Scientist: The target is a bacterial DUF86 domain-containing protein, or possibly one domain of it: MMPVDKERLILLIGKIDESLNILKKIMEDGESLLKDPVRMGSVKYYLIVAIEACIDICNHIVAKEHLGTPDSYSGCFDILQKFSIIDEHLAAKMTSMAKFRNLLVHLYWKVDDYRVYEILQKNLQDFKEFIKQVSSKYLINDH

The binder is an antibody Fv, whose heavy and light chains start as: VH: QVQLQESGPGLVKPSETLSLTCSISGVDIEDYYLSWIRQSPGKGLEWIGYIEFSGASDYNPSLKSRLTISVDTSKNQFSLKITSVTAADTAVYYCASHELYSSPVFKYWGQGTPVTVSS VL: EIVLTQSPATLSVSPGGRASLSCRASQSVDIFLSWYQQKPGQAPRLVIYGASRLVTDISPRFSGSRSGTDFNLTISRMQSGDFAVYFCQQTMSDSYTFGQGTKLEIK

In silico complex, binder last:
Amino acid sequence: MMPVDKERLILLIGKIDESLNILKKIMEDGESLLKDPVRMGSVKYYLIVAIEACIDICNHIVAKEHLGTPDSYSGCFDILQKFSIIDEHLAAKMTSMAKFRNLLVHLYWKVDDYRVYEILQKNLQDFKEFIKQVSSKYLINDH
Amino acid sequence: QVQLQESGPGLVKPSETLSLTCSISGVDIEDYYLSWIRQSPGKGLEWIGYIEFSGASDYNPSLKSRLTISVDTSKNQFSLKITSVTAADTAVYYCASHELYSSPVFKYWGQGTPVTVSS
Amino acid sequence: EIVLTQSPATLSVSPGGRASLSCRASQSVDIFLSWYQQKPGQAPRLVIYGASRLVTDISPRFSGSRSGTDFNLTISRMQSGDFAVYFCQQTMSDSYTFGQGTKLEIK
């Protein structure tokens, strides 16, 4: 019996996938999004939800497998990389995304909507890659 | 007030390794994207690559096989190495940066350091 | 690789006049196009990003525009400090290419 709760992982992956599907629909607006504060607010919200779900997955694995104690909000990704659960490139990308989530929540008046638009257009694949690497470790081989 | 300062040798022999350091001051390096850009008469301005505190990096594909960018957060420094240099690597080298929360890339620049590749 | 072609190579404008500089991308860069000003012996200085977004400390005499893959930088009421070389730059691709530059000089 694996120490990681697979139903918890599936739930959190579902939140990431749902957020990504909504973000992809909003992406179809293109640059007009920058003139629409309602849709921009939705983008920020679903980015926060997706990032937090990744952090929740990360903390769940670290806790259930007793891998250590993160030294920061984003530190759990370094622990996952240390134990080869995710690769070094992805760990660095997810750490940067967690830092960006803190900016959206705690320093939102400094965050340029152009930067949010850029992440939407260029960086959503990092979430897909995180789901892929976690799923390959904990979900695919369960028969 | 972000302040950037390039340092390193101004003359490098062909086939050797070009090695430069950029010091960032006035801020925490963890809040910034950290880039190298060079400017030569033959190729103009050319982005080399970036790195951030997490180690996330991306490199110009045309240079990727010969270069390493690294960061030392304890020293507020980041560095550039280009191996197997030729005369084509002669340029003024700039470090540049911008905040993670904004996207006006290359908002802050060092003054630049000239590097000549010559025997 | 995305190629940025700037035109003209040199543009002569009288003080107080209006300049329009062109940058064409070889393929879509969305709005991820910036403009830099460079004076002799200085590092480039960012003036426009996101095709049309003015940097905080830059004069509103500078403006940028986009039509598909065609981008323009317009400078109105030219002042002595505006005569420089201007570069466009794209950040859509991982090569972050620059245009070759347009020299803006006194007529």
């Amino acid at each position: 019996m694996m120490p990681v709760d697979k139903e918890r992982l599936i739930l959190l992956i579902g939140k990431i996938d749902e957020s990504l599907n909504i973000l992809k629909k909003i992406m179809e607006d293109g640059e007009s999004l920058l003139k629409d504060p309602v849709r921009m607010g939705s983008v920020k919200y679903y980015l926060i939800v997706a990032i937090e779900a990744c952090i929740d997955i990360c903390n769940h694995i670290v806790a259930k497998e007793h891998l250590g104690t993160p030294d920061s909000y984003s530190g759990c990704f370094d622990i996952l990389q240390k134990f080869s659960i995710i690769d070094e490139h992805l760990a660095a990308k997810m750490t940067s995304m967690a830092k960006f989530r803190n900016l959206l929540v705690h320093l939102y008046w400094k965050v340029d909507d152009y930067r949010v638009y850029e992440i939407l257009q260029k960086n959503l694949q990092d979430f897909k890659e995180f789901i892929k690497q976690v799923s390959s470790k904990y979900l695919i081989n369960d028969h | 007030q972000v302040q950037l300062q390039e340092s390193g040798p101004g003359l490098v022999k062909p086939s050797e390794t070009l090695s430069l350091t950029c010091s960032i001051s006035g801020v925490d390096i963890e809040d910034y994207y950290l880039s190298w850009i060079r400017q030569s008469p033959g190729k103009g301005l050319e982005w080399i690559g970036y790195i951030e505190f997490s180690g996330a990096s991306d490199y110009n594909p045309s240079l990727k096989s010969r270069l390493t960018i690294s960061v030392d957060t304890s020293k507020n420094q980041f560095s550039l190495k280009i191996t197997s240099v030729t005369a084509a690597d002669t340029a003024v080298y700039y470090c540049a940066s911008h905040e993670l929360y904004s996207s006006p890339v290359f908002k802050y620049w060092g003054q630049g350091t000239p590097v000549t590749v010559s025997s | 690789e995305i190629v940025l072609t700037q035109s003209p190579a040199t543009l002569s404008v009288s003080p107080g006049g209006r300049a329009s500089l062109s940058c064409r991308a070889s393929q879509s860069v969305d709005i991820f196009l910036s403009w830099y000003q460079q004076k002799p012996g200085q590092a480039p200085r960012l003036v426009i990003y996101g095709a049309s977004r003015l940097v905080t400390d830059i004069s509103p005499r500078f403006s940028g525009s986009r039509s598909g893959t065609d981008f323009n930088l317009t400078i109105s009421r030219m002042q002595s400090g505006d005569f420089a070389v201007y570069f466009c730059q794209q950040t859509m691709s991982d090569s972050y290419t620059f245009g070759q530059g347009t020299k803006l000089e006194i007529k």

Where does it sit?

Colleague: On a mostly helical surface that includes target Glu31, residues from Ala92 to Lys122, and a loop carrying Val111 and Asp112. Numbering runs sequentially along each chain, with no antibody scheme. All structures and outcomes here are computed, not measured. Each variant is compared with the template, meaning the best design so far.

Scientist: How does heavy-chain tyrosine 50 to glutamate, in CDR-H2, affect the favourability of binding?

Colleague: It is predicted to be about the same, so the template stays. The tyrosine only grazes target Lys93, and the glutamate finds no lasting partner despite its complementary charge. Heavy-chain Ser103 also loses its hydrogen bond to target Glu118, apparently at little cost.

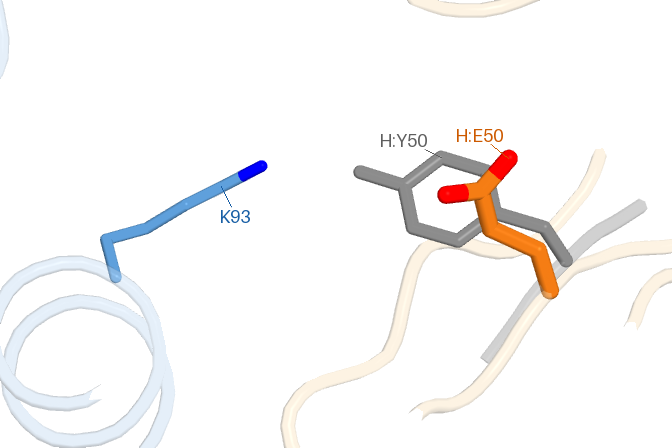
Heavy-chain tyrosine 50 to glutamate near target Lys93, with the old side chain gray, the new one orange and target residues blue. Here and below, any dashes link polar atoms that lie close in one sampled model; the discussion ignores those that don't recur across predictions.

Scientist: Would heavy-chain leucine 100 to isoleucine, in CDR-H3, loosen the grip?

Colleague: No, the predicted grip barely changes, and we keep the template. Leucine rests against target Lys99 and makes a backbone hydrogen bond with target Arg115, while isoleucine merely brushes Arg115. The contacts don't explain why that loss is tolerated.

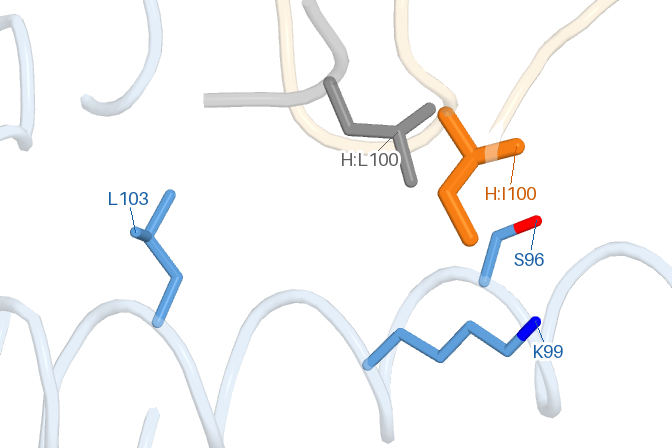
Heavy-chain leucine 100 to isoleucine, with target Ser96, Lys99 and Leu103.

Scientist: Would light-chain tyrosine 96 to arginine, in CDR-L3, make a worse binder or a better one?

Colleague: Better, by prediction, and it becomes the template. The tyrosine hardly reaches target Lys122. The arginine puts a positive charge near that lysine, which would normally repel, and the hydrogen bond from heavy-chain Ser103 to target Glu118 disappears. These contacts don't account for the gain.

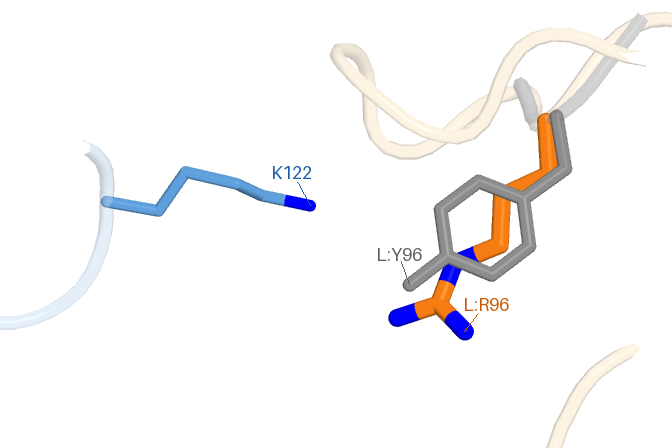
Light-chain tyrosine 96 to arginine beside target Lys122.

Scientist: What happens to binding with heavy-chain serine 54 to aspartate, in CDR-H2, plus light-chain phenylalanine 32 to valine, in CDR-L1?

Colleague: Its predicted favourability falls sharply, so neither is kept. The serine lies against target Thr95 and hydrogen bonds to target Ser96 and the Ala92 backbone. Aspartate trades all that for a salt bridge to target Lys99, while heavy-chain Asp31 loses its own bridge to that lysine and heavy-chain Glu52 loses its bond to Ser96.

The phenylalanine covers target Tyr117, Glu118 and Gln121, but the smaller valine reaches only Glu118. Light-chain Asp30 and Met92 move onto Gln121, seemingly without making up the difference. Either mutation could be responsible.

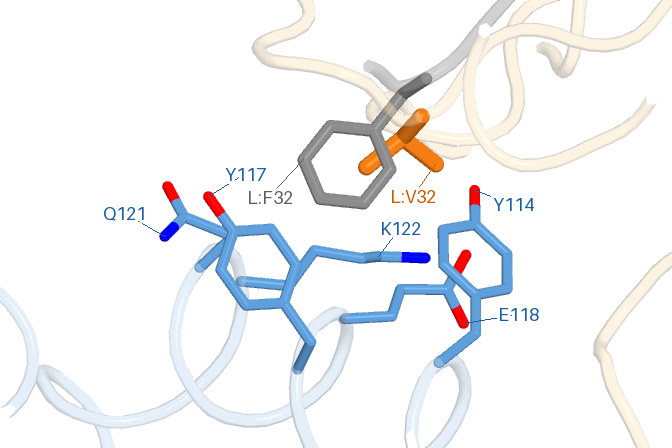
Light-chain phenylalanine 32 to valine, with target Tyr114, Tyr117, Glu118, Gln121 and Lys122.

Scientist: If heavy-chain aspartate 31 to glutamine were made, in CDR-H1, would the binder lose grip?

Colleague: Yes, its modelled grip loosens, and the template stands. Aspartate forms a salt bridge with target Lys99, whereas neutral glutamine holds no steady contact. Nearby, heavy-chain Phe53 comes off target Thr95 and heavy-chain Ser54 loses its bond to the target Ala92 backbone. The charge pair probably helps seat the neighbouring loop too.

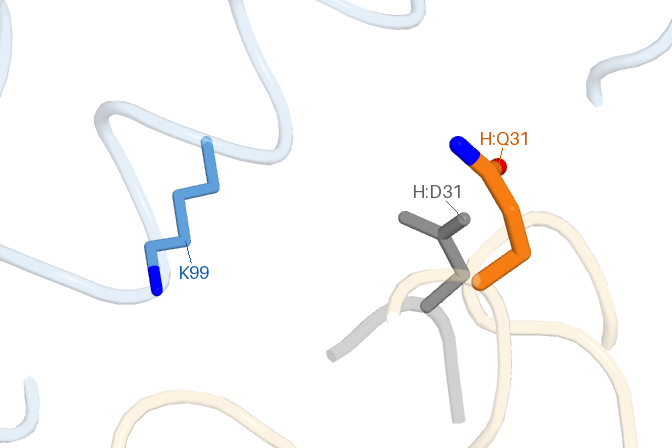
Heavy-chain aspartate 31 to glutamine beside target Lys99.

Scientist: Is light-chain isoleucine 31 to valine, in CDR-L1, worse or better?

Colleague: Neither, in the predictions, so the isoleucine stays. Both side chains nestle against target Glu31, Tyr114 and Tyr117. Valine is a carbon smaller but also branches at the beta carbon, which may be enough to preserve the fit.

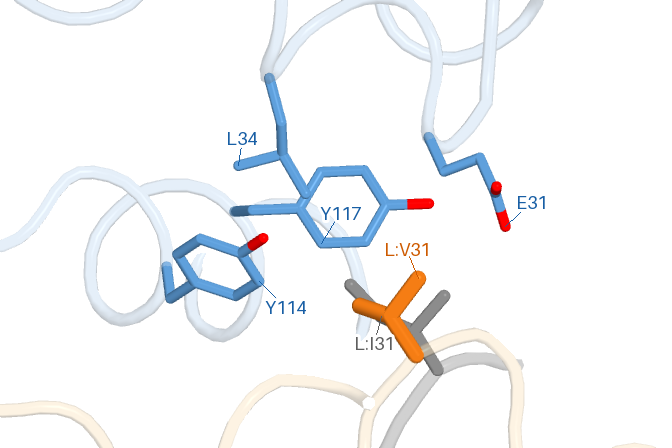
Light-chain isoleucine 31 to valine, with target Glu31, Leu34, Tyr114 and Tyr117.

Scientist: How do heavy-chain serine 102 to asparagine and valine 105 to lysine, both in CDR-H3, affect binding?

Colleague: Predicted binding is essentially unaffected, and neither carries forward. Like the serine, asparagine only skims target Asp112 and Arg115, adding a faint touch on Lys110. The valine has no steady contact, while lysine bridges to target Glu118 but sits near the like charge of Arg115. Heavy-chain Tyr33 lets go of Arg115, and heavy-chain Pro104 of Glu118. The gains and losses may cancel.

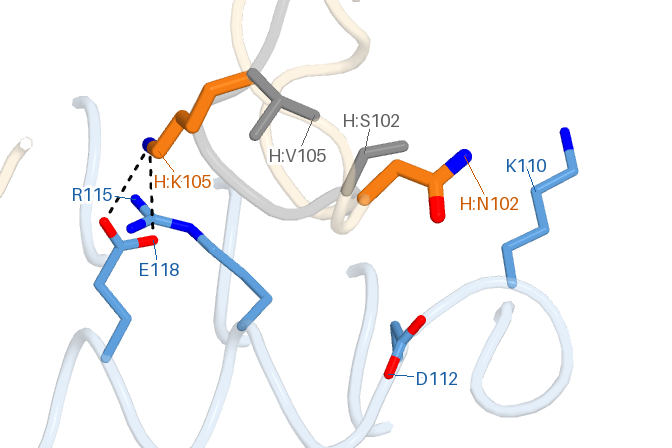
Heavy-chain serine 102 to asparagine and valine 105 to lysine, with target Lys110, Asp112, Arg115 and Glu118.

Scientist: Would light-chain phenylalanine 32 to valine, together with light-chain arginine 53 to glycine in CDR-L2, cost any grip?

Colleague: Yes, a great deal in the model, so the template is unchanged. Valine keeps none of the ring's contacts with target Tyr117, Glu118 and Gln121. Glycine, lacking a side chain, gives up the arginine's salt bridge to target Asp112 and its packing against Tyr114. Light-chain Tyr49 also loses its hydrogen bond to Asp112. Both variants with this valine fare badly, which casts suspicion on it, but neither isolates it.

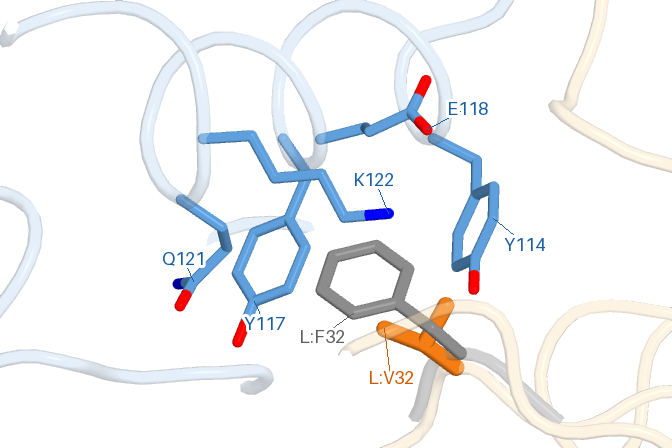
Light-chain phenylalanine 32 to valine, shown with target Tyr114, Tyr117, Glu118, Gln121 and Lys122.

Scientist: Would heavy-chain tyrosine 50 to glutamate, paired with heavy-chain serine 102 to glutamate, be worse or better?

Colleague: Worse, as computed, and we stay with the template. Position 50 again loses its light touch on target Lys93. Glutamate 102, like the serine, sits at the fringe of target Asp112 and Arg115. An acid near Asp112 might be unwelcome, since the position 50 mutation alone is about neutral. That comparison uses the earlier template, though, and the contacts show no clear cause.

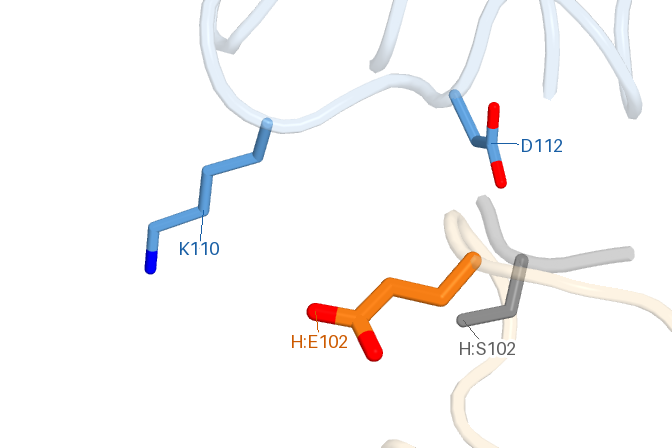
Heavy-chain serine 102 to glutamate, with target Lys110 and Asp112.

Scientist: How does light-chain isoleucine 31 to leucine affect the favourability of binding?

Colleague: It is predicted to go down, so the isoleucine remains. Leucine still leans on target Glu31 and makes a backbone hydrogen bond with Tyr114, but no longer packs against either Tyr114 or Tyr117. Heavy-chain Phe53 and Ser54 also lose contacts around target Ala92, Thr95 and Ser96. The two isomers are the same size, so the branch point probably matters.

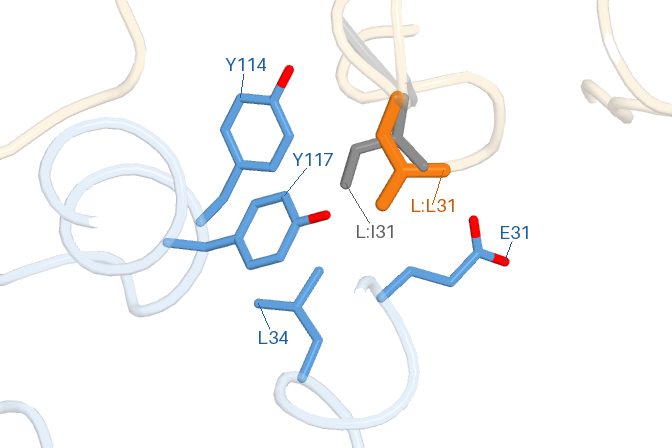
Light-chain isoleucine 31 to leucine, with target Glu31, Leu34, Tyr114 and Tyr117.

Scientist: Would light-chain isoleucine 31 to methionine loosen the grip?

Colleague: Yes, it is expected to loosen, and the template holds. The long, unbranched methionine keeps target Glu31 and Tyr114 and reaches Leu34, but leaves Tyr117. That looks like a poor exchange.

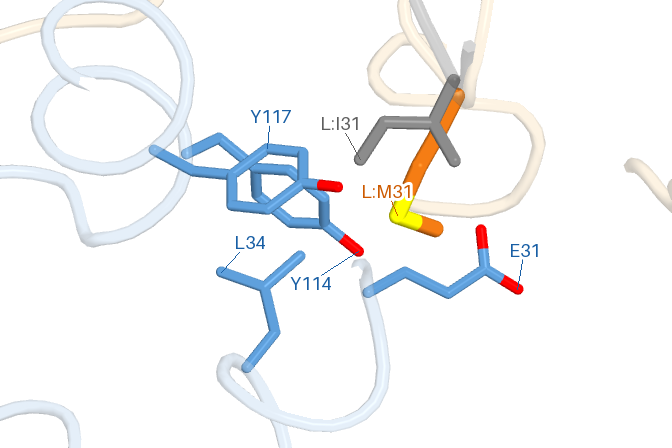
Light-chain isoleucine 31 to methionine, with target Glu31, Leu34, Tyr114 and Tyr117.

Scientist: And is light-chain isoleucine 31 to tyrosine worse or better?

Colleague: Worse, by prediction, so it is set aside. The bulky ring settles on target Leu34 in place of Glu31, Tyr114 and Tyr117. Light-chain Tyr49 comes off Tyr114, and light-chain Arg53 loses its bridge to target Asp112. This spot seems to suit a compact, beta-branched residue, as only isoleucine and valine pack against both target tyrosines.

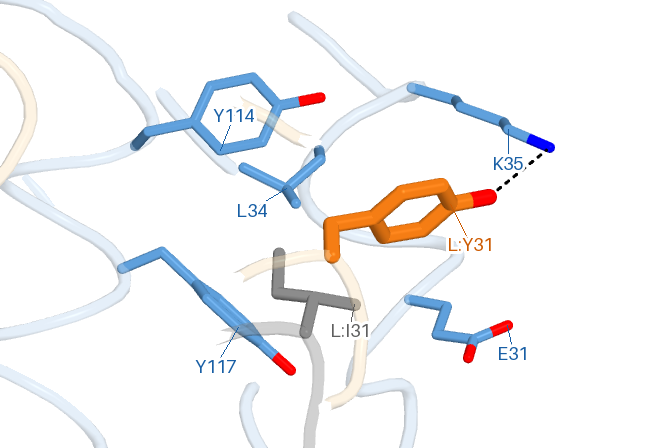
Light-chain isoleucine 31 to tyrosine, with target Glu31, Leu34, Lys35, Tyr114 and Tyr117.

Scientist: What do light-chain tyrosine 49 to asparagine, in the framework, and light-chain arginine 53 to tyrosine do to binding?

Colleague: Its computed favourability drops steeply, and neither is adopted. Both original residues lie against target Tyr114 and engage Asp112, the tyrosine by hydrogen bond and the arginine by salt bridge. The shorter asparagine scarcely reaches either target residue, and the new tyrosine keeps only the Tyr114 packing. New backbone hydrogen bonds, from heavy-chain Glu30 to target Lys99 and heavy-chain Ser103 to Asp112, apparently don't compensate. Losing both holds on Asp112 is a plausible cause, though the mutations can't be separated.

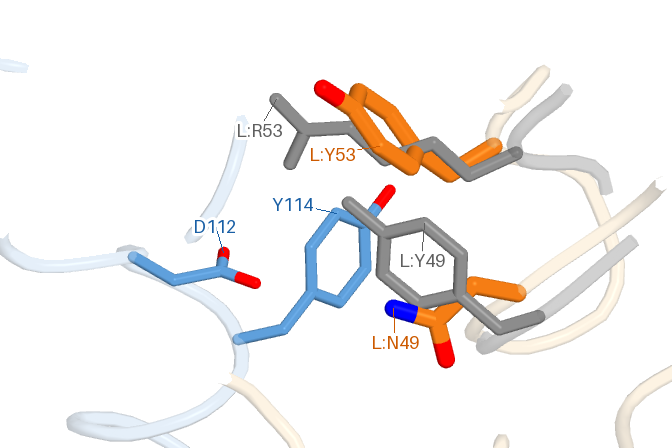
Light-chain arginine 53 to tyrosine and tyrosine 49 to asparagine, with target Asp112 and Tyr114.

Scientist: With heavy-chain glutamate 30 to glutamine and aspartate 31 to tyrosine, both in CDR-H1, would the binder lose grip?

Colleague: Yes, the predicted grip is far looser, so the template stays. The glutamate brushes target Lys99 and the aspartate bridges to it, but neither neutral replacement holds a steady contact. The whole pose shifts, parting heavy-chain Tyr33 from target Arg115 and heavy-chain Glu52 from target Ser96. This fits a need for negative charge beside Lys99, although either mutation may contribute.

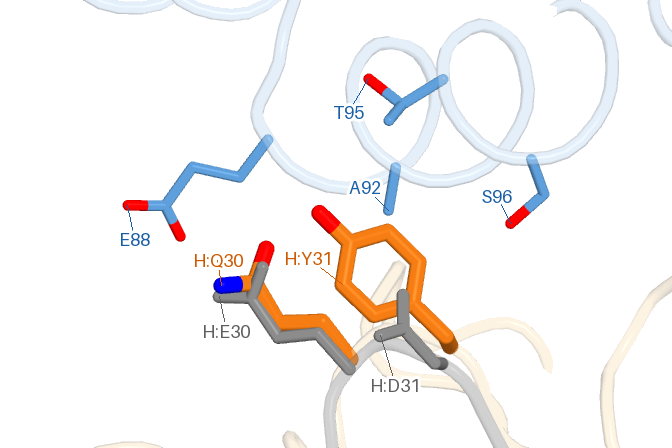
Heavy-chain aspartate 31 to tyrosine and glutamate 30 to glutamine, with the old binder laid onto the new pose near target Glu88, Ala92, Thr95 and Ser96.

Scientist: Would heavy-chain alanine 56 to leucine, in CDR-H2, plus heavy-chain valine 105 to serine be worse or better?

Colleague: Better, in the predictions, and both enter the template. Alanine touches target Ala92, while leucine also extends to Lys93, whose long side chain offers nonpolar surface. Position 105 has no steady contact before or after. Heavy-chain Tyr101 gains packing on target Leu103, and light-chain Met92 a backbone hydrogen bond with target Lys122. Meanwhile heavy-chain Tyr33 leaves target Arg115, and heavy-chain Asp58 loses a salt bridge to Lys93. The leucine's added packing may help, but no variant separates it from the serine.

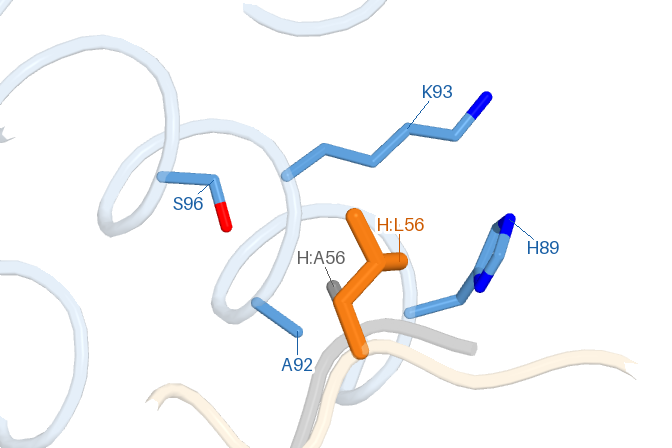
Heavy-chain alanine 56 to leucine, with target His89, Ala92, Lys93 and Ser96.

Scientist: Which design is best overall?

Colleague: That one, carrying light-chain Arg96 and heavy-chain Leu56 and Ser105. It is predicted to bind far better than the starting design, with a confidently modelled interface: VH: QVQLQESGPGLVKPSETLSLTCSISGVDIEDYYLSWIRQSPGKGLEWIGYIEFSGLSDYNPSLKSRLTISVDTSKNQFSLKITSVTAADTAVYYCASHELYSSPSFKYWGQGTPVTVSS VL: EIVLTQSPATLSVSPGGRASLSCRASQSVDIFLSWYQQKPGQAPRLVIYGASRLVTDISPRFSGSRSGTDFNLTISRMQSGDFAVYFCQQTMSDSRTFGQGTKLEIK

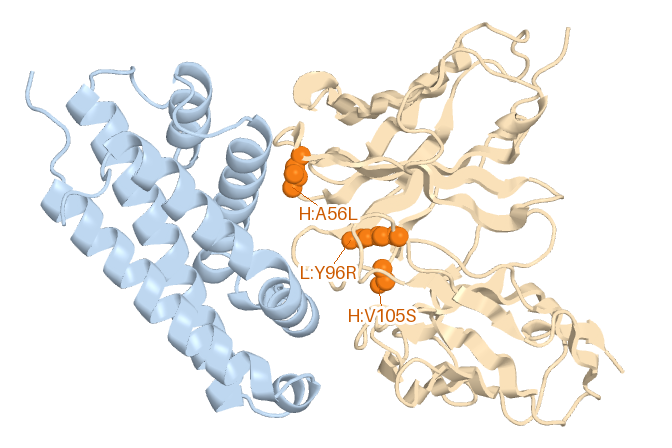
The whole final complex, with the target pale blue, the binder pale orange and side chains that differ from the start as orange spheres.

Scientist: So what does this target want from a binder?

Colleague: On the heavy chain, the predictions favor aspartate at 31 to meet target Lys99. The best design also has Glu52 and Ser54 hydrogen bonding to target Ser96, Phe53 and Leu56 packing along that helix, and Tyr101 against the target loop.

On the light chain, they favor isoleucine or valine at 31 against target Tyr114 and Tyr117, with Arg96 retained, though its benefit is unexplained. They also favor keeping the large side chains of Phe32, over target Tyr117, Glu118 and Gln121, and of Tyr49 and Arg53, on Tyr114. That evidence comes from paired mutations, and the best design lacks the Arg53 salt bridge to target Asp112.

They disfavor neutralizing heavy-chain 31, putting leucine, methionine or tyrosine at light-chain 31 and, less certainly, placing acids at heavy-chain 54 or 102. A new salt bridge is no guarantee of better predicted binding when it comes at the expense of existing contacts.